# Side-chain replacements in an antibody against ribonuclease PH

The target was ribonuclease PH from Actinomycetes, possibly just one domain of it, and the binder was an antibody Fv.

Target sequence: MKRGDVIKKIKKAAKAASLEFEQYELTRHTGIRVGGTSTTISRSSSDMPDVFAETIFKQLESELGKGWWRS

Starting heavy and light chains: VH: EVQLVESGGGLVQPGGSLRLSCAASGFTLSNSGIHWVRQAPGKGLEWVAYINLYIGSTSYADSVKGRFTISADTSKNTAYLQMNSLRAEDTAVYYCARAITYPIGDGGYIILDYMGYWGQGTLVTVSS VL: DIQMTQSPSSLSASVGDRVTITCRASQSISSSLAWYQQKPGKAPKLLIYSASTLQSGVPSRFSGSRSGTDFTLTISSLQPEDFATYYCQQHYNSVKTFGQGTKVEIK

The two are predicted to dock like this:
Amino acid sequence: MKRGDVIKKIKKAAKAASLEFEQYELTRHTGIRVGGTSTTISRSSSDMPDVFAETIFKQLESELGKGWWRS
Amino acid sequence: EVQLVESGGGLVQPGGSLRLSCAASGFTLSNSGIHWVRQAPGKGLEWVAYINLYIGSTSYADSVKGRFTISADTSKNTAYLQMNSLRAEDTAVYYCARAITYPIGDGGYIILDYMGYWGQGTLVTVSS
Amino acid sequence: DIQMTQSPSSLSASVGDRVTITCRASQSISSSLAWYQQKPGKAPKLLIYSASTLQSGVPSRFSGSRSGTDFTLTISSLQPEDFATYYCQQHYNSVKTFGQGTKVEIK
Repeated sequence: MKRGDVIKKIKKAAKAASLEFEQYELTRHTGIRVGGTSTTISRSSSDMPDVFAETIFKQLESELGKGWWRS
Repeated sequence: EVQLVESGGGLVQPGGSLRLSCAASGFTLSNSGIHWVRQAPGKGLEWVAYINLYIGSTSYADSVKGRFTISADTSKNTAYLQMNSLRAEDTAVYYCARAITYPIGDGGYIILDYMGYWGQGTLVTVSS
Repeated sequence: DIQMTQSPSSLSASVGDRVTITCRASQSISSSLAWYQQKPGKAPKLLIYSASTLQSGVPSRFSGSRSGTDFTLTISSLQPEDFATYYCQQHYNSVKTFGQGTKVEIK
């Protein structure tokens, strides 16, 4: 998946859940906060394997629901 | 080995100010988050404020918004709670607590806003 | 703000009892809930986060579950060290709220 599509998918899901979404550009990462969970995506990963994208999505399951990205 | 030590509590008159410190050891504060939580005598827990130092966000309970400011000095590995315009209802033991933080393999972090490790607390008494 | 309602406010139990404490959220919070234990004169300790994940070092007799907006902490066989006050806490968005607490006392 493209890195931008990963972020867009997260943002869309957060909005659908009425969760706060914030994005920050850090030195080597993009920071993402969804409600009470914050994670990062490396900027060097402009196009990532789907398994890496899935790891990021799993980090957000307590906020967005188990398996939320498989809709 | 993870430790949080609160200090700066004491007796203060209504309308006064006080600054609490939360000295961290066993982890780097700049990659984490710190909560302040208070407990009035004989009462339950009340969340007060949170700072996520990795992404730079802050949040406050409505009861303290505009009066309290959470901050940190990463060079001292210490978080702070500046409390202004204190009221009798601010009388409590104040705890600081560390968010759950996991490093990920590319130098980033996952931060969960739960309160994974707690200090021992410092007492603030607001009384005339 | 999201309100967290705990029940019961207190209970009496004997060593070996199965103890169940519930917490209800005023809206959906997904699984963004933690359980804390506090003994008199001490700081709270995290037991469970993300509704059902046991914190490292917490005995397996503690478990958490979710059904919609209802969250349950279960102690399968109460031990002497489990007499304490238990709090739930939501962290769905930036503002966090605790339940009022449940005191577990010796019968």

The site spanned target strand residues, including Y24, H29, R33 and T37 through T40, loops around L19 and G36, and a helix carrying Q59, S62 and E63. Numbering runs sequentially along each chain, with no antibody scheme applied. All structures were predicted, and the binding outcomes were computed from them rather than measured. Each variant was built on the best design so far and compared with it.

## 1. Light S31R

Light S31, in CDR-L1, made a backbone-to-backbone hydrogen bond with target S62. The replacement was predicted to diminish binding. Arginine only grazed S62, and light S30, S32 and N93 also lost contacts, suggesting that its long side chain disturbed the loop's fit against the helix.

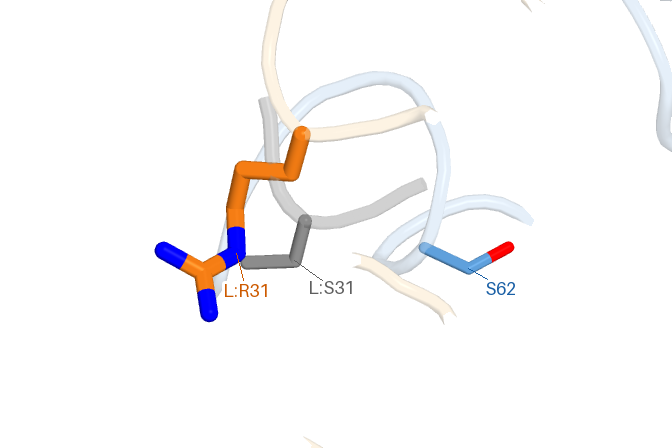
Light S31R near target S62, with the old side chain gray, the new one orange and target residues blue. Each close-up shows one of several predicted models, with close polar atoms joined by dashes; the text follows the consensus of the predictions, so the two can differ.

## 2. Heavy D113K, light N93S and light S94A

Heavy D113, in CDR-H3, bonded through its backbone to target G36. In CDR-L3, light N93 hydrogen-bonded to the backbone of target S18 and E20, while light S94 bonded to E20. The variant was predicted to bind far worse. It had no reliable docked structure, so the charge reversal could not be separated from the changes to polar side chains.

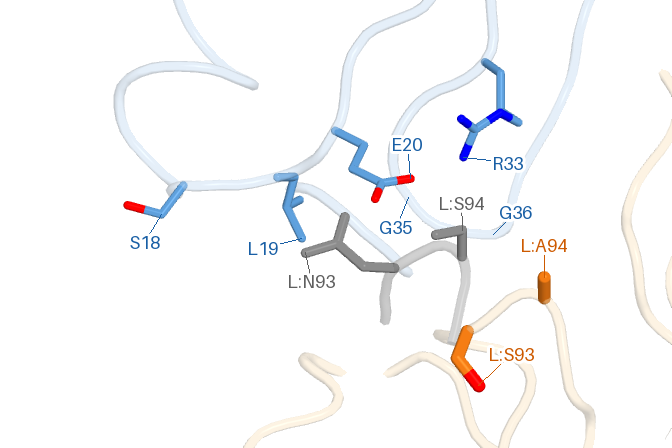
Light N93S and S94A with target S18, L19, E20, R33, G35 and G36.

## 3. Heavy S57F

Heavy S57, in CDR-H2, made only slight contact with target E22 and R33. Predicted affinity was higher with phenylalanine, and the replacement was kept. The ring lay against R33, probably covering a surface that serine was too small to reach. Aromatic rings often pair well with arginine's flat, charged end.

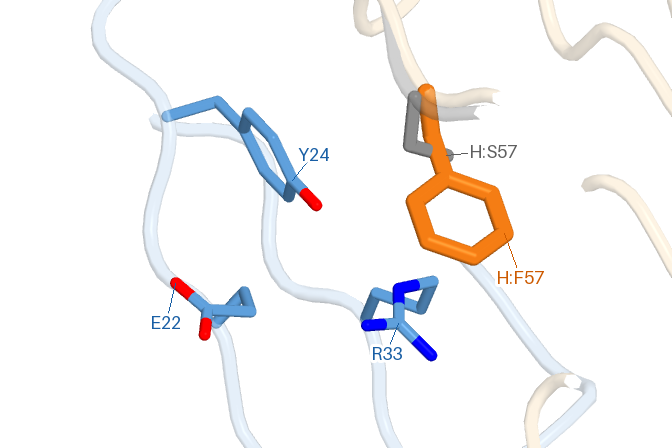
Heavy S57F with target E22, Y24 and R33.

## 4. Heavy G56L

Next door, heavy G56 brushed target Y24. The variant underperformed in silico. Leucine found no consistent partner, although light S31 gained contact with target S62. The turn may have needed glycine's backbone freedom.

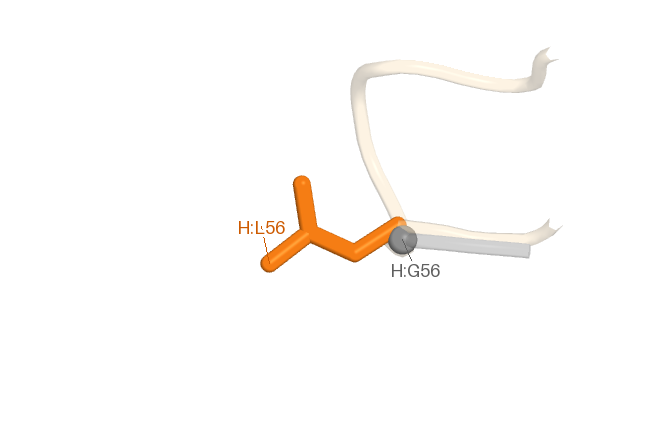
Heavy G56L, with no target residue close enough to draw.

## 5. Heavy Y54N and light S31P

Heavy Y54, in CDR-H2, rested against target L26 and T40, and light S31 had its backbone bond to target S62. Predicted affinity was about the same, and the pair was not kept. Both new residues made only faint contact, and light S30 and S32 lost interactions with the helix. Heavy F57 gained contact with target Y24, which may have compensated.

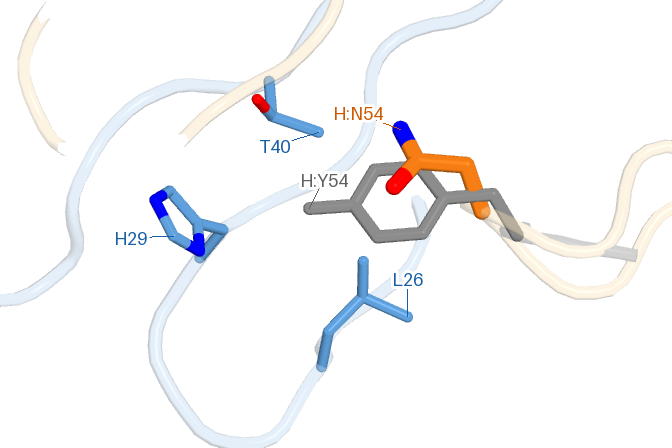
Heavy Y54N with target L26, H29 and T40.

## 6. Heavy Y109W and light H91R

Heavy Y109, in CDR-H3, bonded through its backbone to target T40. Light H91, in CDR-L3, touched and hydrogen-bonded to target G36. The pair was computed to be roughly neutral and was set aside. Tryptophan preserved the T40 bond. Arginine still held G36, added hydrogen bonds to target T37 and S62, and formed a salt bridge with target E63. Light S32 lost its own bond to E63, so the new interactions may partly have been a trade.

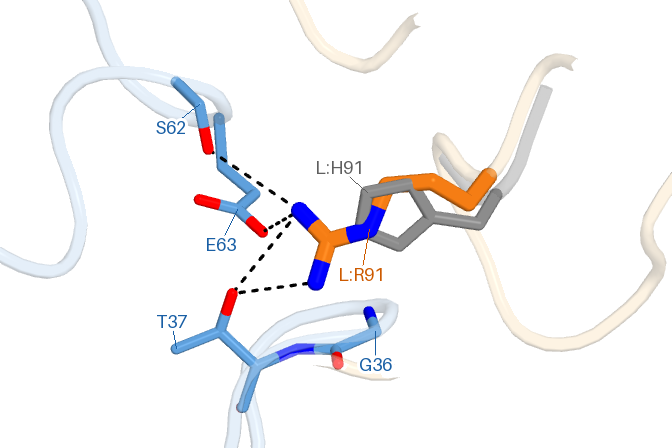
Light H91R with target G36, T37, S62 and E63.

## 7. Heavy I111L, heavy Y114F and light S32Y

Heavy I111 paired backbones with target S38, heavy Y114 skimmed target S62, and light S32 hydrogen-bonded to target S62 and E63. Predicted affinity was much lower. The complex could not be modelled with confidence. Tyrosine may have crowded the space that serine occupied against the helix, but no replacement was tested alone.

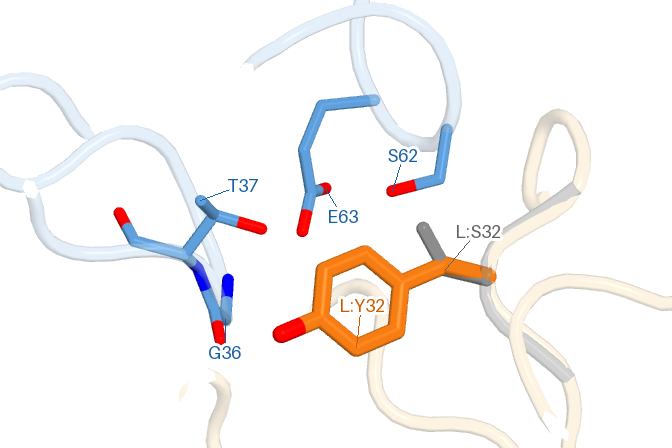
Light S32Y laid onto the earlier design's pose, with target G36, T37, S62 and E63.

## 8. Heavy Y109W

This variant isolated the replacement of heavy Y109, whose backbone bonded to target T40. Predicted binding was essentially unchanged, and tyrosine stayed. Tryptophan made only light contact with target S38, T39 and T40, so the larger ring apparently offered little by itself.

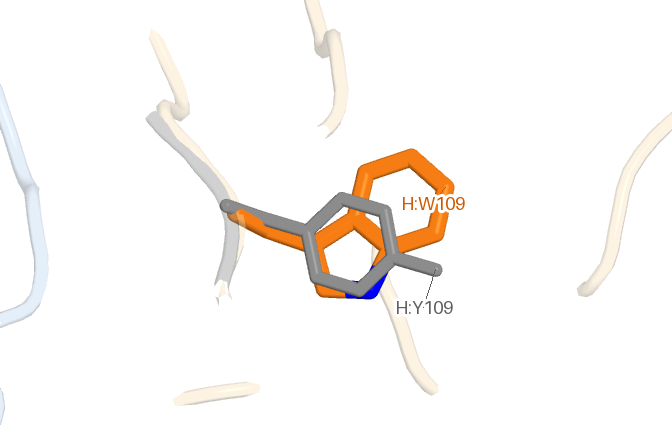
Heavy Y109W, with no target residue near enough to be shown.

## 9. Heavy D113Y, light S32H and light N93F

Heavy D113 sat against target G36, light S32 bonded to target S62 and E63, and light N93 contacted target L19 and E20. The combination was computed to be strongly unfavorable. No dependable binding arrangement emerged. Three compact polar residues had become rings, plausibly too bulky for these close contacts, though their separate effects were unknown.

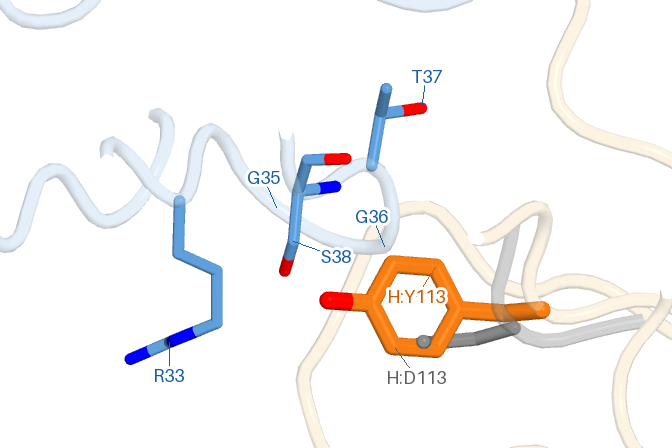
Heavy D113Y superimposed on the earlier design's pose, with target R33 and G35 through S38.

## 10. Light S50N and light Y92E

Light S50, in CDR-L2, was just within reach of target S62. Light Y92, in CDR-L3, bonded to the backbone of target A17 and leaned on target L19. The pair was predicted to diminish binding sharply. Asparagine gained a hydrogen bond to S62. Glutamate still touched L19 but lost the A17 bond and sat near target E63, making repulsion between negative charges a likely contributor.

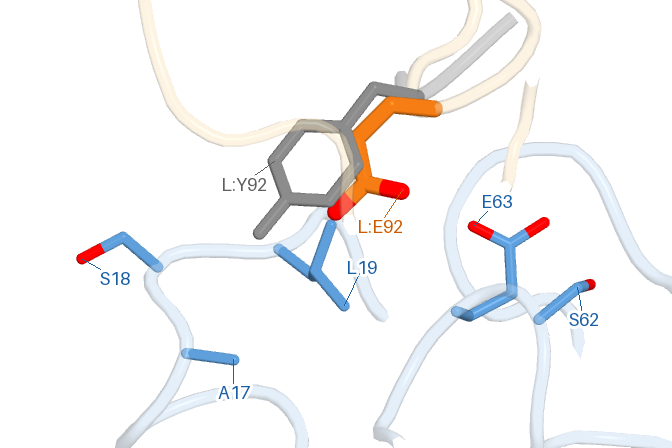
Light Y92E with target A17, S18, L19, S62 and E63.

## 11. Light N93Y

Light N93 nestled against target L19 and E20 and bonded to the E20 backbone. The variant was predicted to bind worse. Tyrosine held no lasting contact, and neighboring light S94 lost its bonds to E20. Asparagine's short amide seemed to secure this part of CDR-L3 in a way the ring could not.

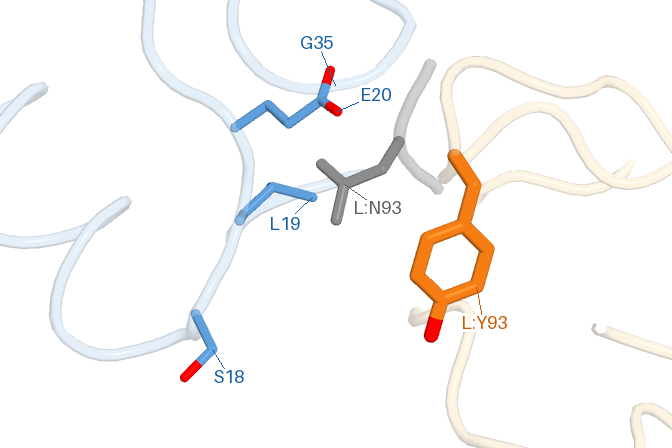
Light N93Y with target S18, L19, E20 and G35.

## 12. Heavy Y109W and heavy I110L

Heavy Y109 had its backbone bond to target T40, and heavy I110 lay against target Q59. The variant outperformed the best design so far in silico, and both replacements were carried forward. The same contacts persisted, leaving the gain unexplained. Since Y109W alone had been neutral, leucine's different branching may have helped, either independently or together with tryptophan.

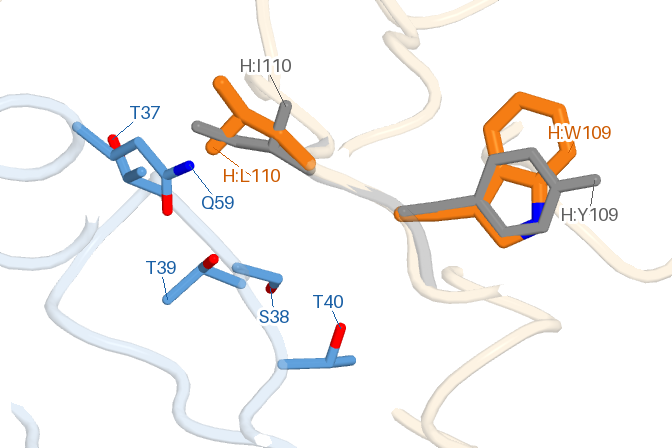
Heavy I110L and Y109W with target T37 through T40 and Q59.

## 13. Heavy G105S

Heavy G105, in CDR-H3, had no regular contact with the target. Predicted affinity hardly moved, and glycine was retained. Serine grazed target F52, while heavy W109 lost its backbone bond to target T40. A small side chain appeared tolerable here without offering an advantage.

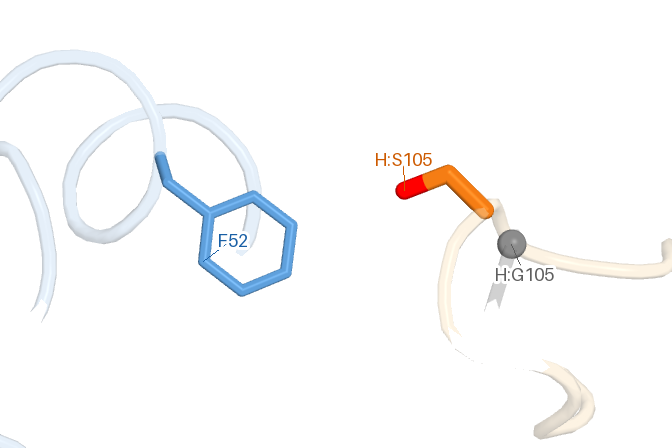
Heavy G105S near target F52.

## 14. Heavy Y54F, light H91R and light Y92F

Heavy Y54 covered target L26 and T40, light H91 paired backbones with target G36, and light Y92 contacted target A17 and L19. Together the replacements were predicted to boost binding, and all three were kept.

Heavy F54 preserved its contacts, and heavy I55 gained one with target S38. Light F92 gave up the A17 bond but rested against target S18 and L19. Light R91 bonded to target G36 and T37 and formed the E63 salt bridge, while light S32 lost its bonds to the helix. Better nonpolar fit and charge pairing may both have contributed. However, H91R had been part of a neutral pair in variant 6, and no single replacement could be credited.

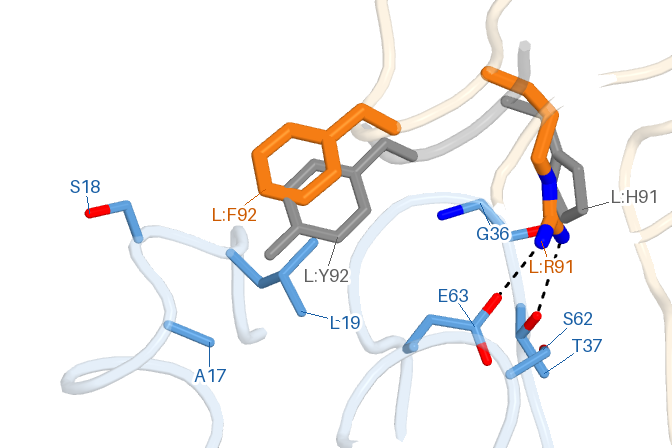
Light Y92F and H91R with target A17, S18, L19, G36, T37, S62 and E63.

## 15. Heavy W109Y, heavy L110I and light N93G

Heavy W109 bonded to target T40, heavy L110 touched target Q59, and light N93 held the target loop from S18 to E20. Predicted affinity was lower. The restored heavy residues kept those contacts, with isoleucine also reaching target T39. Glycine lost the loop hydrogen bonds, and light F92 and S94 each lost a contact. Either removing the amide or undoing variant 12 could have accounted for the decline.

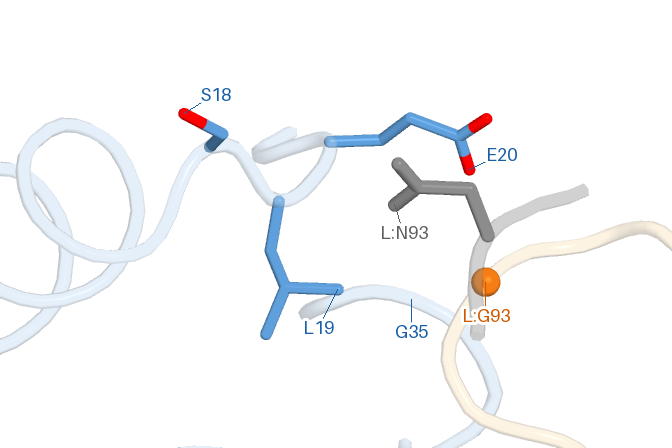
Light N93G with target S18, L19, E20 and G35.

## 16. Heavy G107F

Heavy G107, in CDR-H3, only brushed target H29. The variant underperformed badly in silico. Phenylalanine reached target P49 and F52 and made a backbone bond with target S42, but heavy D106 lost its backbone bond to target H29, and heavy F54 and I55 also lost contacts. Accommodating the ring probably shifted the loop at the expense of the existing interface.

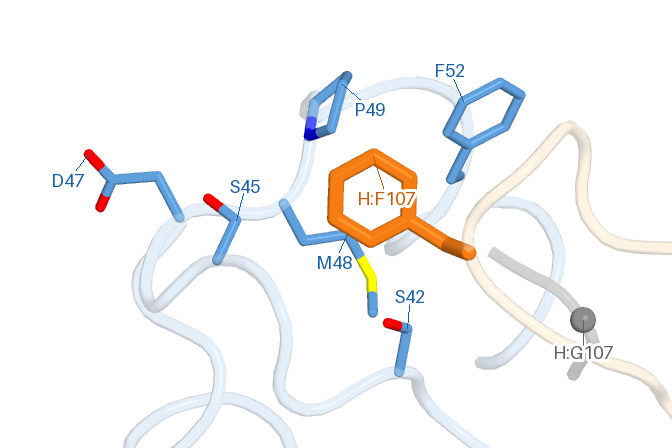
Heavy G107F, with the old binder laid onto the new pose, near target S42, S45, D47, M48, P49 and F52.

## 17. Heavy F54G, heavy D113N and light N93K

Heavy F54 lay against target L26 and T40, heavy D113 bonded to target G36, and light N93 engaged target S18 through E20. The set was computed to be unfavorable. Asparagine preserved the G36 contacts, and heavy W109 gained contacts along the target strand, but glycine and lysine scarcely reached their partners. Losing the ring and the light-chain amide seemed the likelier causes.

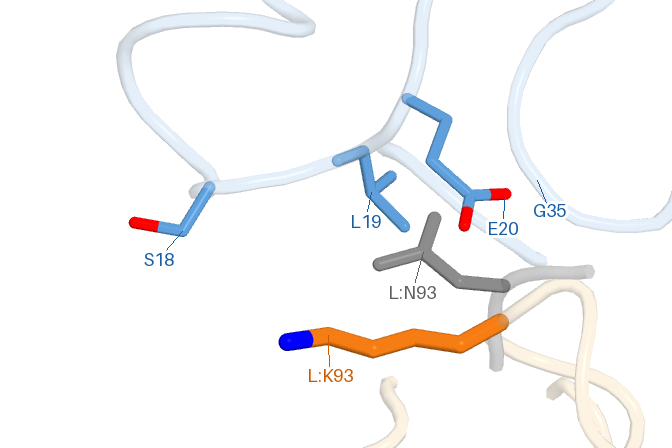
Light N93K with target S18, L19, E20 and G35.

## The resulting design and the target's preferences

Variant 14 was the best overall, with a confidently modelled interface and far higher predicted affinity than the start. It carried heavy Y54F, S57F, Y109W and I110L, plus light H91R and Y92F.

Final sequences: VH: EVQLVESGGGLVQPGGSLRLSCAASGFTLSNSGIHWVRQAPGKGLEWVAYINLFIGFTSYADSVKGRFTISADTSKNTAYLQMNSLRAEDTAVYYCARAITYPIGDGGWLILDYMGYWGQGTLVTVSS VL: DIQMTQSPSSLSASVGDRVTITCRASQSISSSLAWYQQKPGKAPKLLIYSASTLQSGVPSRFSGSRSGTDFTLTISSLQPEDFATYYCQQRFNSVKTFGQGTKVEIK

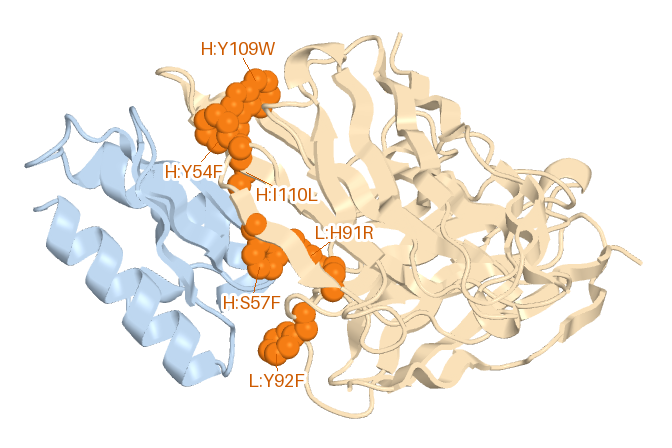
The whole final complex, with the target pale blue, the binder pale orange and side chains that differ from the start as orange spheres.

The predictions favored a nonpolar CDR-H2 surface, with heavy F54, I55 and F57 covering target Y24, L26 and R33, and heavy N52 bonding to target S38. Phenylalanine at heavy 57 was the only gain traced to a single replacement. CDR-H3 contributed mainly backbone bonds, from heavy D106, G108, W109, I111 and D113 to target H29, T40, S38 and G36. Leucine at heavy 110, against target Q59, was favored alongside W109.

On the light chain, the predictions favored R91 near target E63 and F92 against target L19, as part of a combination. Small polar residues completed the interface, with light S30 on the helix and light N93 and S94 holding the target loop around E20. Every variant that replaced N93 was predicted to bind worse, though only tyrosine was tested alone.

The predictions argued against bulky side chains at heavy G56 and G107 and against arginine at light 31. With less certainty, because other replacements accompanied them, they also disfavored rings at light 32, lysine or tyrosine at heavy 113, and a negative charge at light 92 beside target E63.